# An antibody Fv against a Bacillota transposase

The target is a transposase from Bacillota, possibly just one domain of it.

Target sequence: MKWDQIRNQYPERWVLVEALSAYSMNHKRNIEEMSVIAGYTNPKEAWSSYKNLHLLEPTRELYVFYTGNDYIEVIEQPFTGIRGLQ

Starting Fv, numbered sequentially along each chain: VH: QVQLVQSGAEVKETGESLNISCKVSGNSSTAGWTSWVRQMPGNGLEWMGRINLRNSDTNYRPSFQGHVTISADKSTSTAYLQWRSLKASDTAMYYCAREEATDPEETSSTDVLDIWGQGTMVTVSS VL: EIVMTQSPLTLPVTPGAPASISCRSSQSLLVNNTFSLLDWYLQKPGQSPQLLIYLASFRESGVPDRFSGSGSGTDFTLKISRVEAEDVGVYYCMQTLVGQDFGQGTRLEIK

Computed backbone of the complex, before any changes:
Amino acid sequence: MKWDQIRNQYPERWVLVEALSAYSMNHKRNIEEMSVIAGYTNPKEAWSSYKNLHLLEPTRELYVFYTGNDYIEVIEQPFTGIRGLQ
Amino acid sequence: QVQLVQSGAEVKETGESLNISCKVSGNSSTAGWTSWVRQMPGNGLEWMGRINLRNSDTNYRPSFQGHVTISADKSTSTAYLQWRSLKASDTAMYYCAREEATDPEETSSTDVLDIWGQGTMVTVSS
Amino acid sequence: EIVMTQSPLTLPVTPGAPASISCRSSQSLLVNNTFSLLDWYLQKPGQSPQLLIYLASFRESGVPDRFSGSGSGTDFTLKISRVEAEDVGVYYCMQTLVGQDFGQGTRLEIK
């Protein structure tokens, strides 16, 4: 799904997504297509679900976005770990 | 609602052992991590370490590693903070704190300390 | 271990005036370009700490809307739009990216 489609299906939600088609340019990760894993009204739940799935499957390209935003922006930087795990 | 009830105040002498407790009650008492936080008289908060009541995994702040032991009893949903030999510098208020569980089967953690015990005052005289 | 630096350490405020507390981390707390892993706590005199703000900007349930959090990465601010007598206490920021580290605290006082 593209971002506009996700915003229409999950209005005013925090969405946990996996990148399906993405490229990097000018230190930004441009995500063209995503699959929605889950949507949440509570940002705590979105954060908790992202962290759990990232720890279980660290090679998946996962993100949490808020569908109230017209655009998504990902600045490339290395993930440094969660709770002292690397 | 999850609640944390700590054991009562302690007055001890240097060299004595001590075990203080934090009982987690309510729904999903084993979900997430339970932390211990120290507050020395007149000072700020210090995170000491945490334990996962489900599997007894522990993490310590390095400065507390080897100086205290964090343990748990899953059958009673109780976390413990233990000293083998108390020092006068162990005089402090000790809090347990944890996140509110959102789902009994949830294994994830927000790391937010939204539920706090009432504190256990430990006074160690030399 | 992440060093958390708060300023000011003591904040005298006239009732009804705004207040602002700064917290800086020694490394970025931003994850997934979305969440900064920074929480704010208040310890009122004689009480256990209580959560005010989580993930830099979200108010915990029951926290008045005069409290707001902002910032991302390494620089964070807690604001109180109109200080009330019940707001007296020590405010702590805490990072949750690598272990957990509190700032040294900011004591808010009514003058």

Every structure and binding outcome here is computed, not measured.

## VL around the target's P43

The first step is Y to K at VL position 54, a framework tyrosine resting on the target's P43 and K44. Is the variant a weaker or stronger partner? Far weaker, the prediction suggests. No reliable pose emerges, plausibly because lysine removes an aromatic surface and puts a positive charge beside K44.

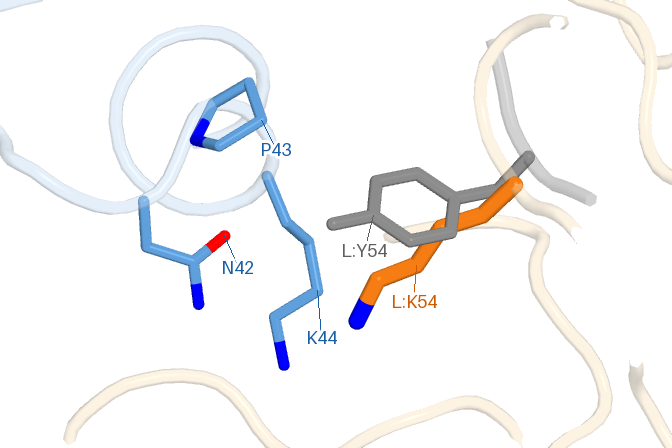
Y to K at VL 54 near the target's N42, P43 and K44, with the old side chain gray, the new one orange and target residues blue. The close-ups each come from a single predicted structure, whose polar contacts are dashed; the description keeps to bonds found in a majority of the models.

Next come F to Y at VL 35 and F to L at VL 58. F35 packs against the target's W14, W47 and V64, and F58 against W14 and P43. What is the expected effect on binding? It should diminish. The model finds no convincing pose. This hydrophobic patch may dislike an added hydroxyl or a lost ring, but the replacements cannot be judged separately.

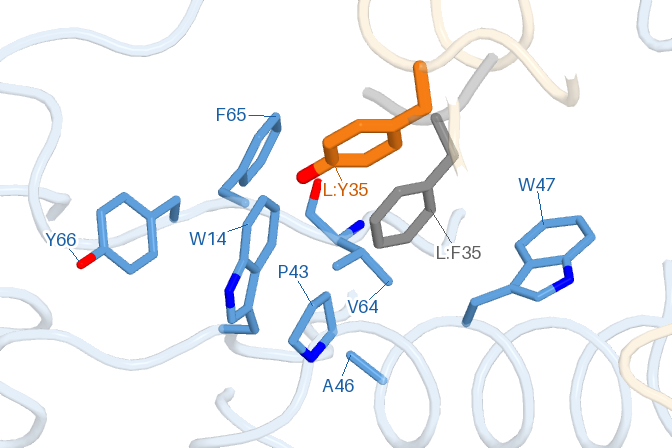
F to Y at VL 35, overlaid on the earlier pose, with target residues including W14, W47 and V64.

## The third CDR loops

VH D114 forms a salt bridge with the target's K44. Does D to E at this position deserve priority? Not particularly, as predicted binding is about unchanged. Glutamate keeps the bridge and adds packing on K44, while contact with P43 passes from VL Y54 to VL F35. Either acid seems to serve, and the starting design remains the incumbent.

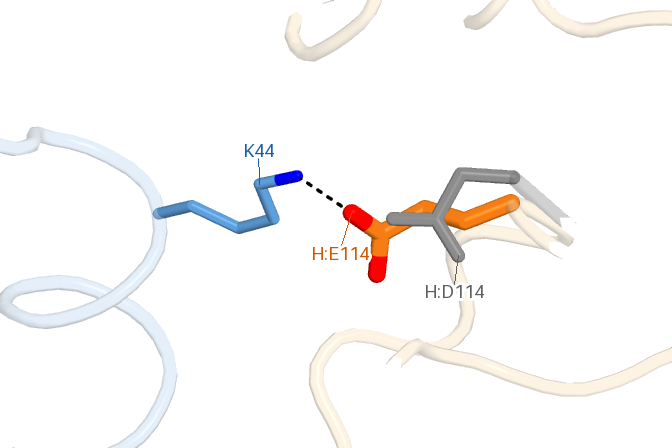
D to E at VH 114 beside the target's K44.

VH D111 makes another salt bridge, to the target's K51. Does D to Q here give a weaker or stronger partner? Stronger, by prediction, and it becomes the incumbent. Glutamine hydrogen-bonds to K51 instead. Meanwhile VH D114 loses its bridge, VH E100 settles against K44, and P43 again trades VL Y54 for F35. The gain may reflect this wider adjustment more than a preference for a neutral residue.

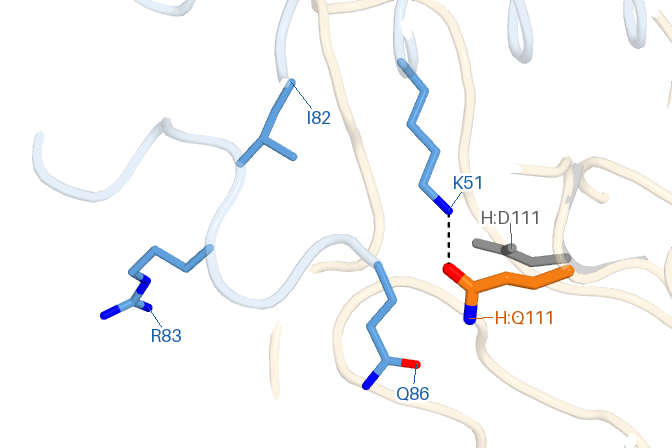
D to Q at VH 111, with the target's K51, I82, R83 and Q86.

VL Q100, in CDR-L3, has no steady contact with the target. What should we expect from Q to R at this position? Enhanced binding is predicted, so R100 joins VH Q111 in the incumbent. Arginine makes no steady contact either, which suggests an indirect effect.

The contacts change in VH: S108 gains a hydrogen bond to the target's S48, and T110 swaps packing on W47 for a backbone hydrogen bond. Q111 now packs on K51 without hydrogen bonding, and VH R50 loses its bond to the target's Q86.

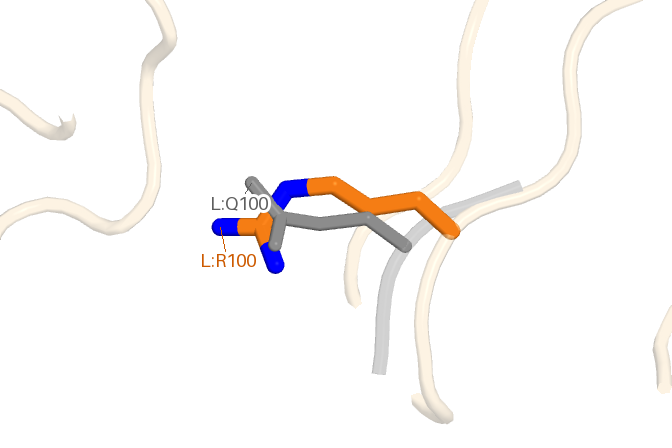
Q to R at VL 100, with no target residue close enough to draw.

## CDR-L1 and CDR-H3 around the target's W47

This step pairs V to Y at VL 31 with N to T at VL 33. V31 touches the target's W47 and I82, while N33 lies against V74 and I75 and hydrogen-bonds to the I75 backbone. Is the pair worth prioritizing? No, predicted binding falls sharply. With no trustworthy pose, crowding by tyrosine and loss of the asparagine's bond are both only possibilities.

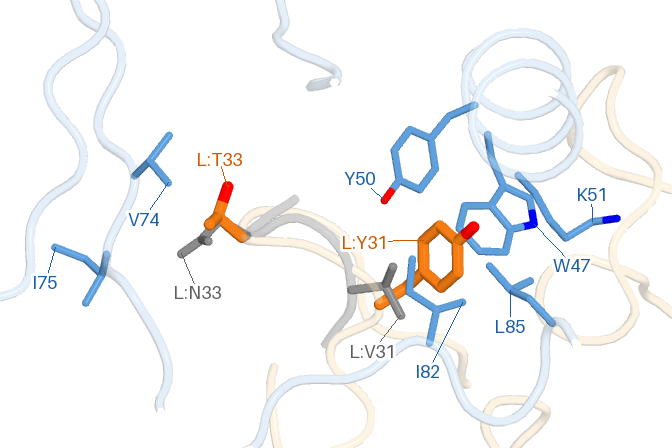
V to Y at VL 31 and N to T at VL 33, overlaid on the earlier pose, near the target's W47, V74, I75 and I82.

Now N to T at VL 33 accompanies N to W at VL 32, where asparagine sits against the target's Y50 and Y63. Is this partner weaker or stronger? Much weaker, in the model. W32 touches Y63, V74 and I82 but not Y50, and T33 moves to E73, packing there and bonding to its backbone. Despite added contacts nearby, the loop may be poorly seated.

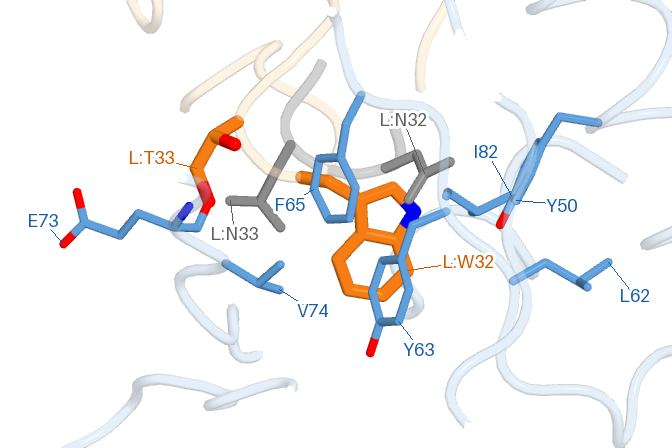
N to W at VL 32 and N to T at VL 33, with target residues including Y63, E73, V74 and I82.

N to W at VL 32 is next combined with S to T at VH 109, whose backbone hydrogen-bonds to the target's K51. How is binding expected to respond? With a steep decline. The complex has no dependable pose, and either loop could be responsible.

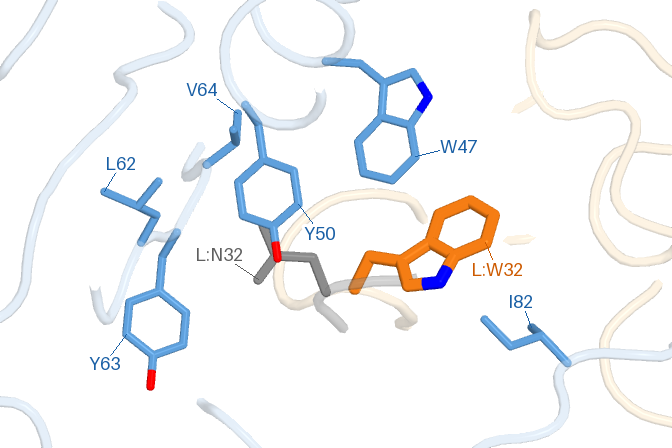
N to W at VL 32, near target residues including W47, Y50 and Y63.

Should N to W at VL 32 be a priority by itself, with tryptophan taking over the spot against Y50 and Y63? No, computed binding drops heavily. Again no pose is convincing, suggesting that this incumbent does not readily accommodate the large ring.

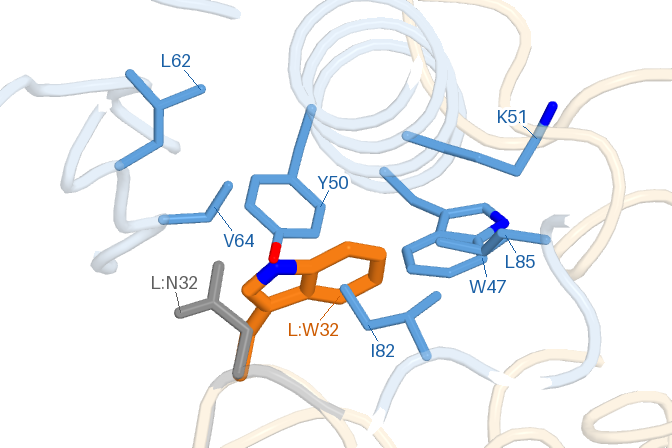
N to W at VL 32, overlaid on the earlier pose, near the target's W47, Y50, L62 and V64.

VH T110 packs on the target's K44 and makes a backbone hydrogen bond to W47. Does T to L weaken or strengthen the partnership? It is predicted to weaken it greatly. No firm pose results; the larger, nonpolar leucine may disturb a loop that runs close to the target's helix.

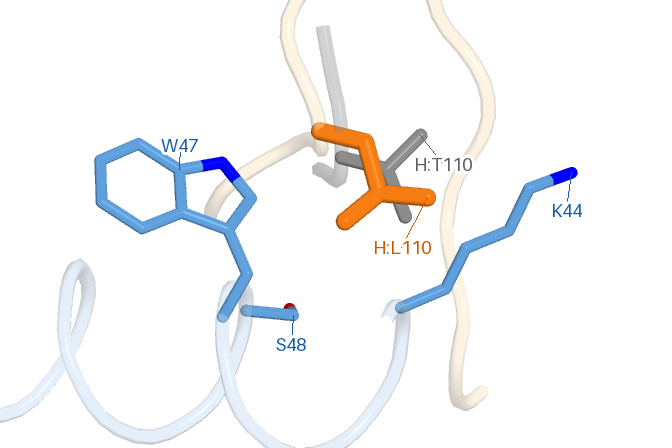
T to L at VH 110, with the target's K44, W47 and S48.

What is expected from S to T alone at VH 109, the serine whose backbone binds K51? Greatly diminished binding is predicted. Threonine keeps that hydrogen bond, so the contacts do not explain the loss. Its branched side chain might restrict the loop's shape.

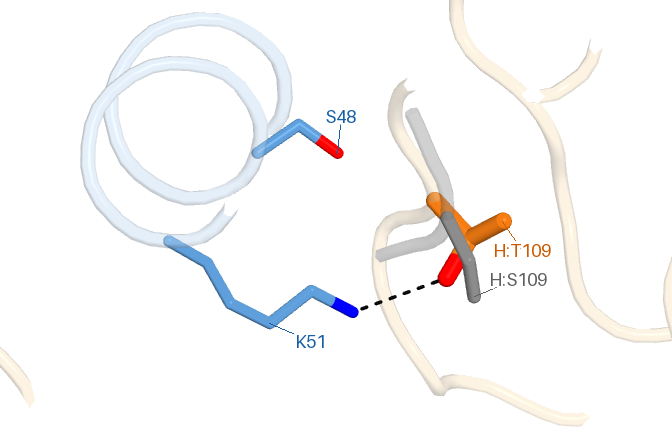
S to T at VH 109, beside the target's S48 and K51.

Is V to Y at VL 31, against the target's W47 and I82, worth making on its own? No, modelled binding falls a long way. The variant lacks a credible pose, perhaps because tyrosine is too large for the space valine fills. This replacement could by itself account for the earlier loss alongside T33.

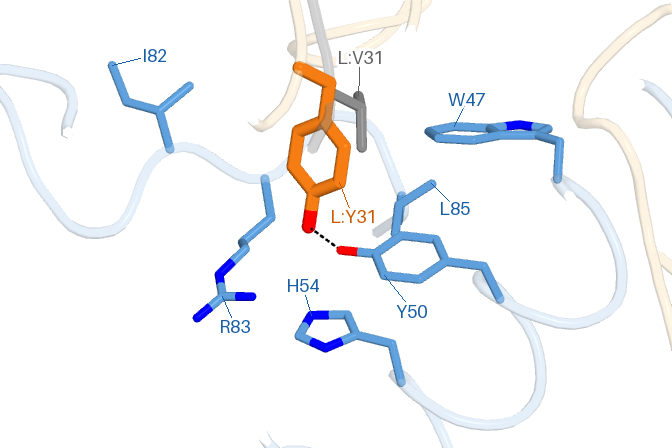
V to Y at VL 31, with target residues including W47, Y50, I82 and L85.

The next step makes N to Q at VL 32, beside Y50 and Y63, and L to Q at VL 55, which rests on the target's W47. Weaker or stronger? Far weaker, the calculation indicates. No pose is reliable. A polar amide may be a poor substitute for leucine against tryptophan, though the longer side chain at 32 could also contribute.

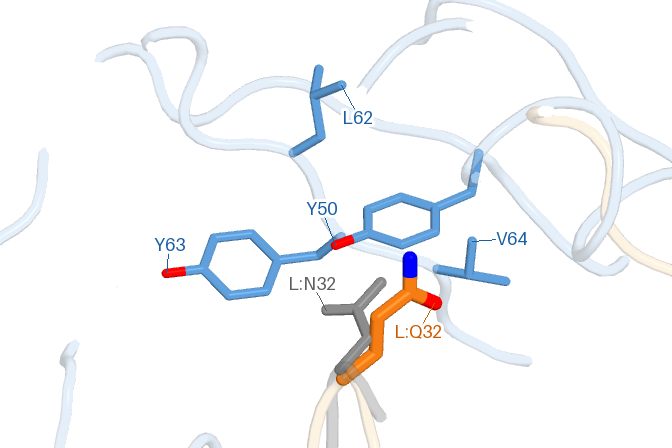
N to Q at VL 32, overlaid on the earlier pose, near the target's Y50, L62, Y63 and V64.

Here Q to D at VH 111, where glutamine leans on K51, comes with N to W at VL 32, against Y50 and Y63. What effect is expected? Predicted binding improves, and both replacements enter the incumbent.

D111 restores the K51 salt bridge and hydrogen-bonds to W47, as VH T110 gives up its bond there. W32 nestles among the target's W47, Y50, Y63, V64, F65 and V74, and neighboring VL T34 gains packing on V64 and F65. Since W32 fares badly whenever VH 111 is glutamine, aspartate may permit a pose that fits the ring. Its own share is uncertain, because it is never restored alone.

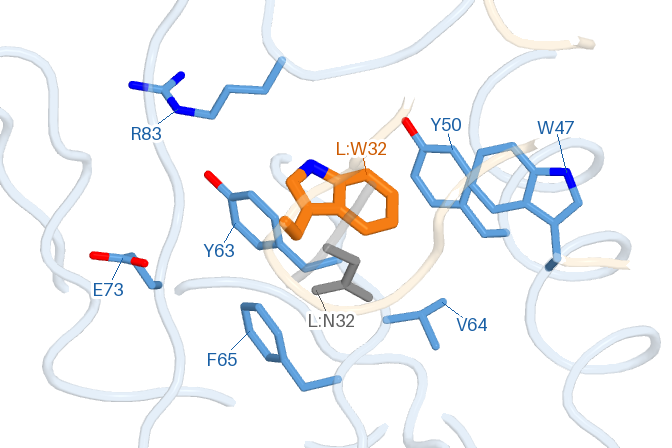
N to W at VL 32, with the old binder overlaid on the new pose, among target residues including W47, Y50, Y63 and F65.

## Near the target's N52 and W14

This step combines T to K at VH 107, which only grazes the target's N52, with F to Y at VL 58, against W14 and P43. Should the pair get priority? Yes, predicted binding rises, and it becomes the incumbent.

K107 makes a backbone hydrogen bond to N52, and Y58 keeps the ring's packing. VH E106 takes over from VH T102 in bonding to the target's S48 and also touches N52, while VH S108 bonds to the S48 backbone. A better-seated CDR-H3 is plausible, but neither replacement can claim the gain alone.

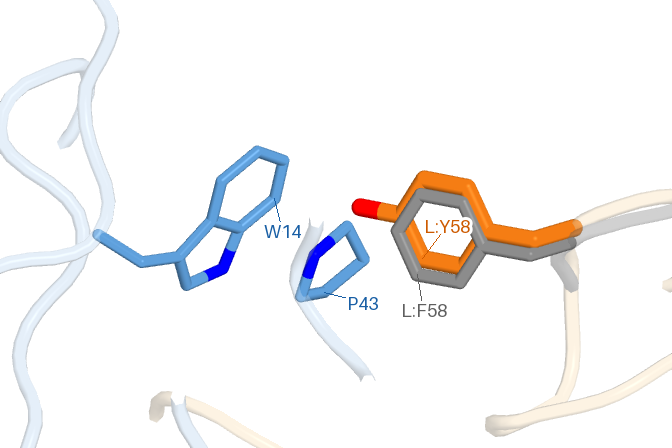
F to Y at VL 58, against the target's W14 and P43.

## The assembled interface

The best design carries VH K107 and VL W32, Y58 and R100, with VH 111 back to aspartate. It has a confidently modelled interface and is predicted to bind far better than the start.

Final Fv: VH: QVQLVQSGAEVKETGESLNISCKVSGNSSTAGWTSWVRQMPGNGLEWMGRINLRNSDTNYRPSFQGHVTISADKSTSTAYLQWRSLKASDTAMYYCAREEATDPEEKSSTDVLDIWGQGTMVTVSS VL: EIVMTQSPLTLPVTPGAPASISCRSSQSLLVWNTFSLLDWYLQKPGQSPQLLIYLASYRESGVPDRFSGSGSGTDFTLKISRVEAEDVGVYYCMQTLVGRDFGQGTRLEIK

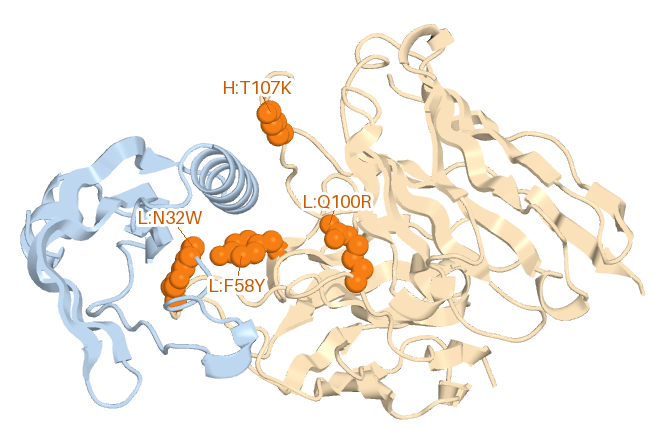
The final complex, with the target pale blue, the binder pale orange and side chains that differ from the start as orange spheres.

The predictions favor hydrophobic cover for the target's W14, P43, W47 and V64, supplied by VL V31, F35, L37, L55 and an aromatic ring at 58. The patch around Y50, Y63 and F65 accepts VL W32, but only with VH D111 in these designs. The target's lysines pair with acids: K51 with VH D111, and K44 with VH E100 and VL E60. Along S48, K51 and N52, CDR-H3 relies heavily on backbone hydrogen bonds, and the predictions prefer its small S109 and T110. VL R100 appears to help indirectly.

The same predictions argue against lysine in place of VL Y54, tyrosine at VL 31, threonine at VH 109 and leucine at VH 110. VL Y35, L58, T33, Q32 and Q55 also warrant caution, though they appear only in unfavorable pairs.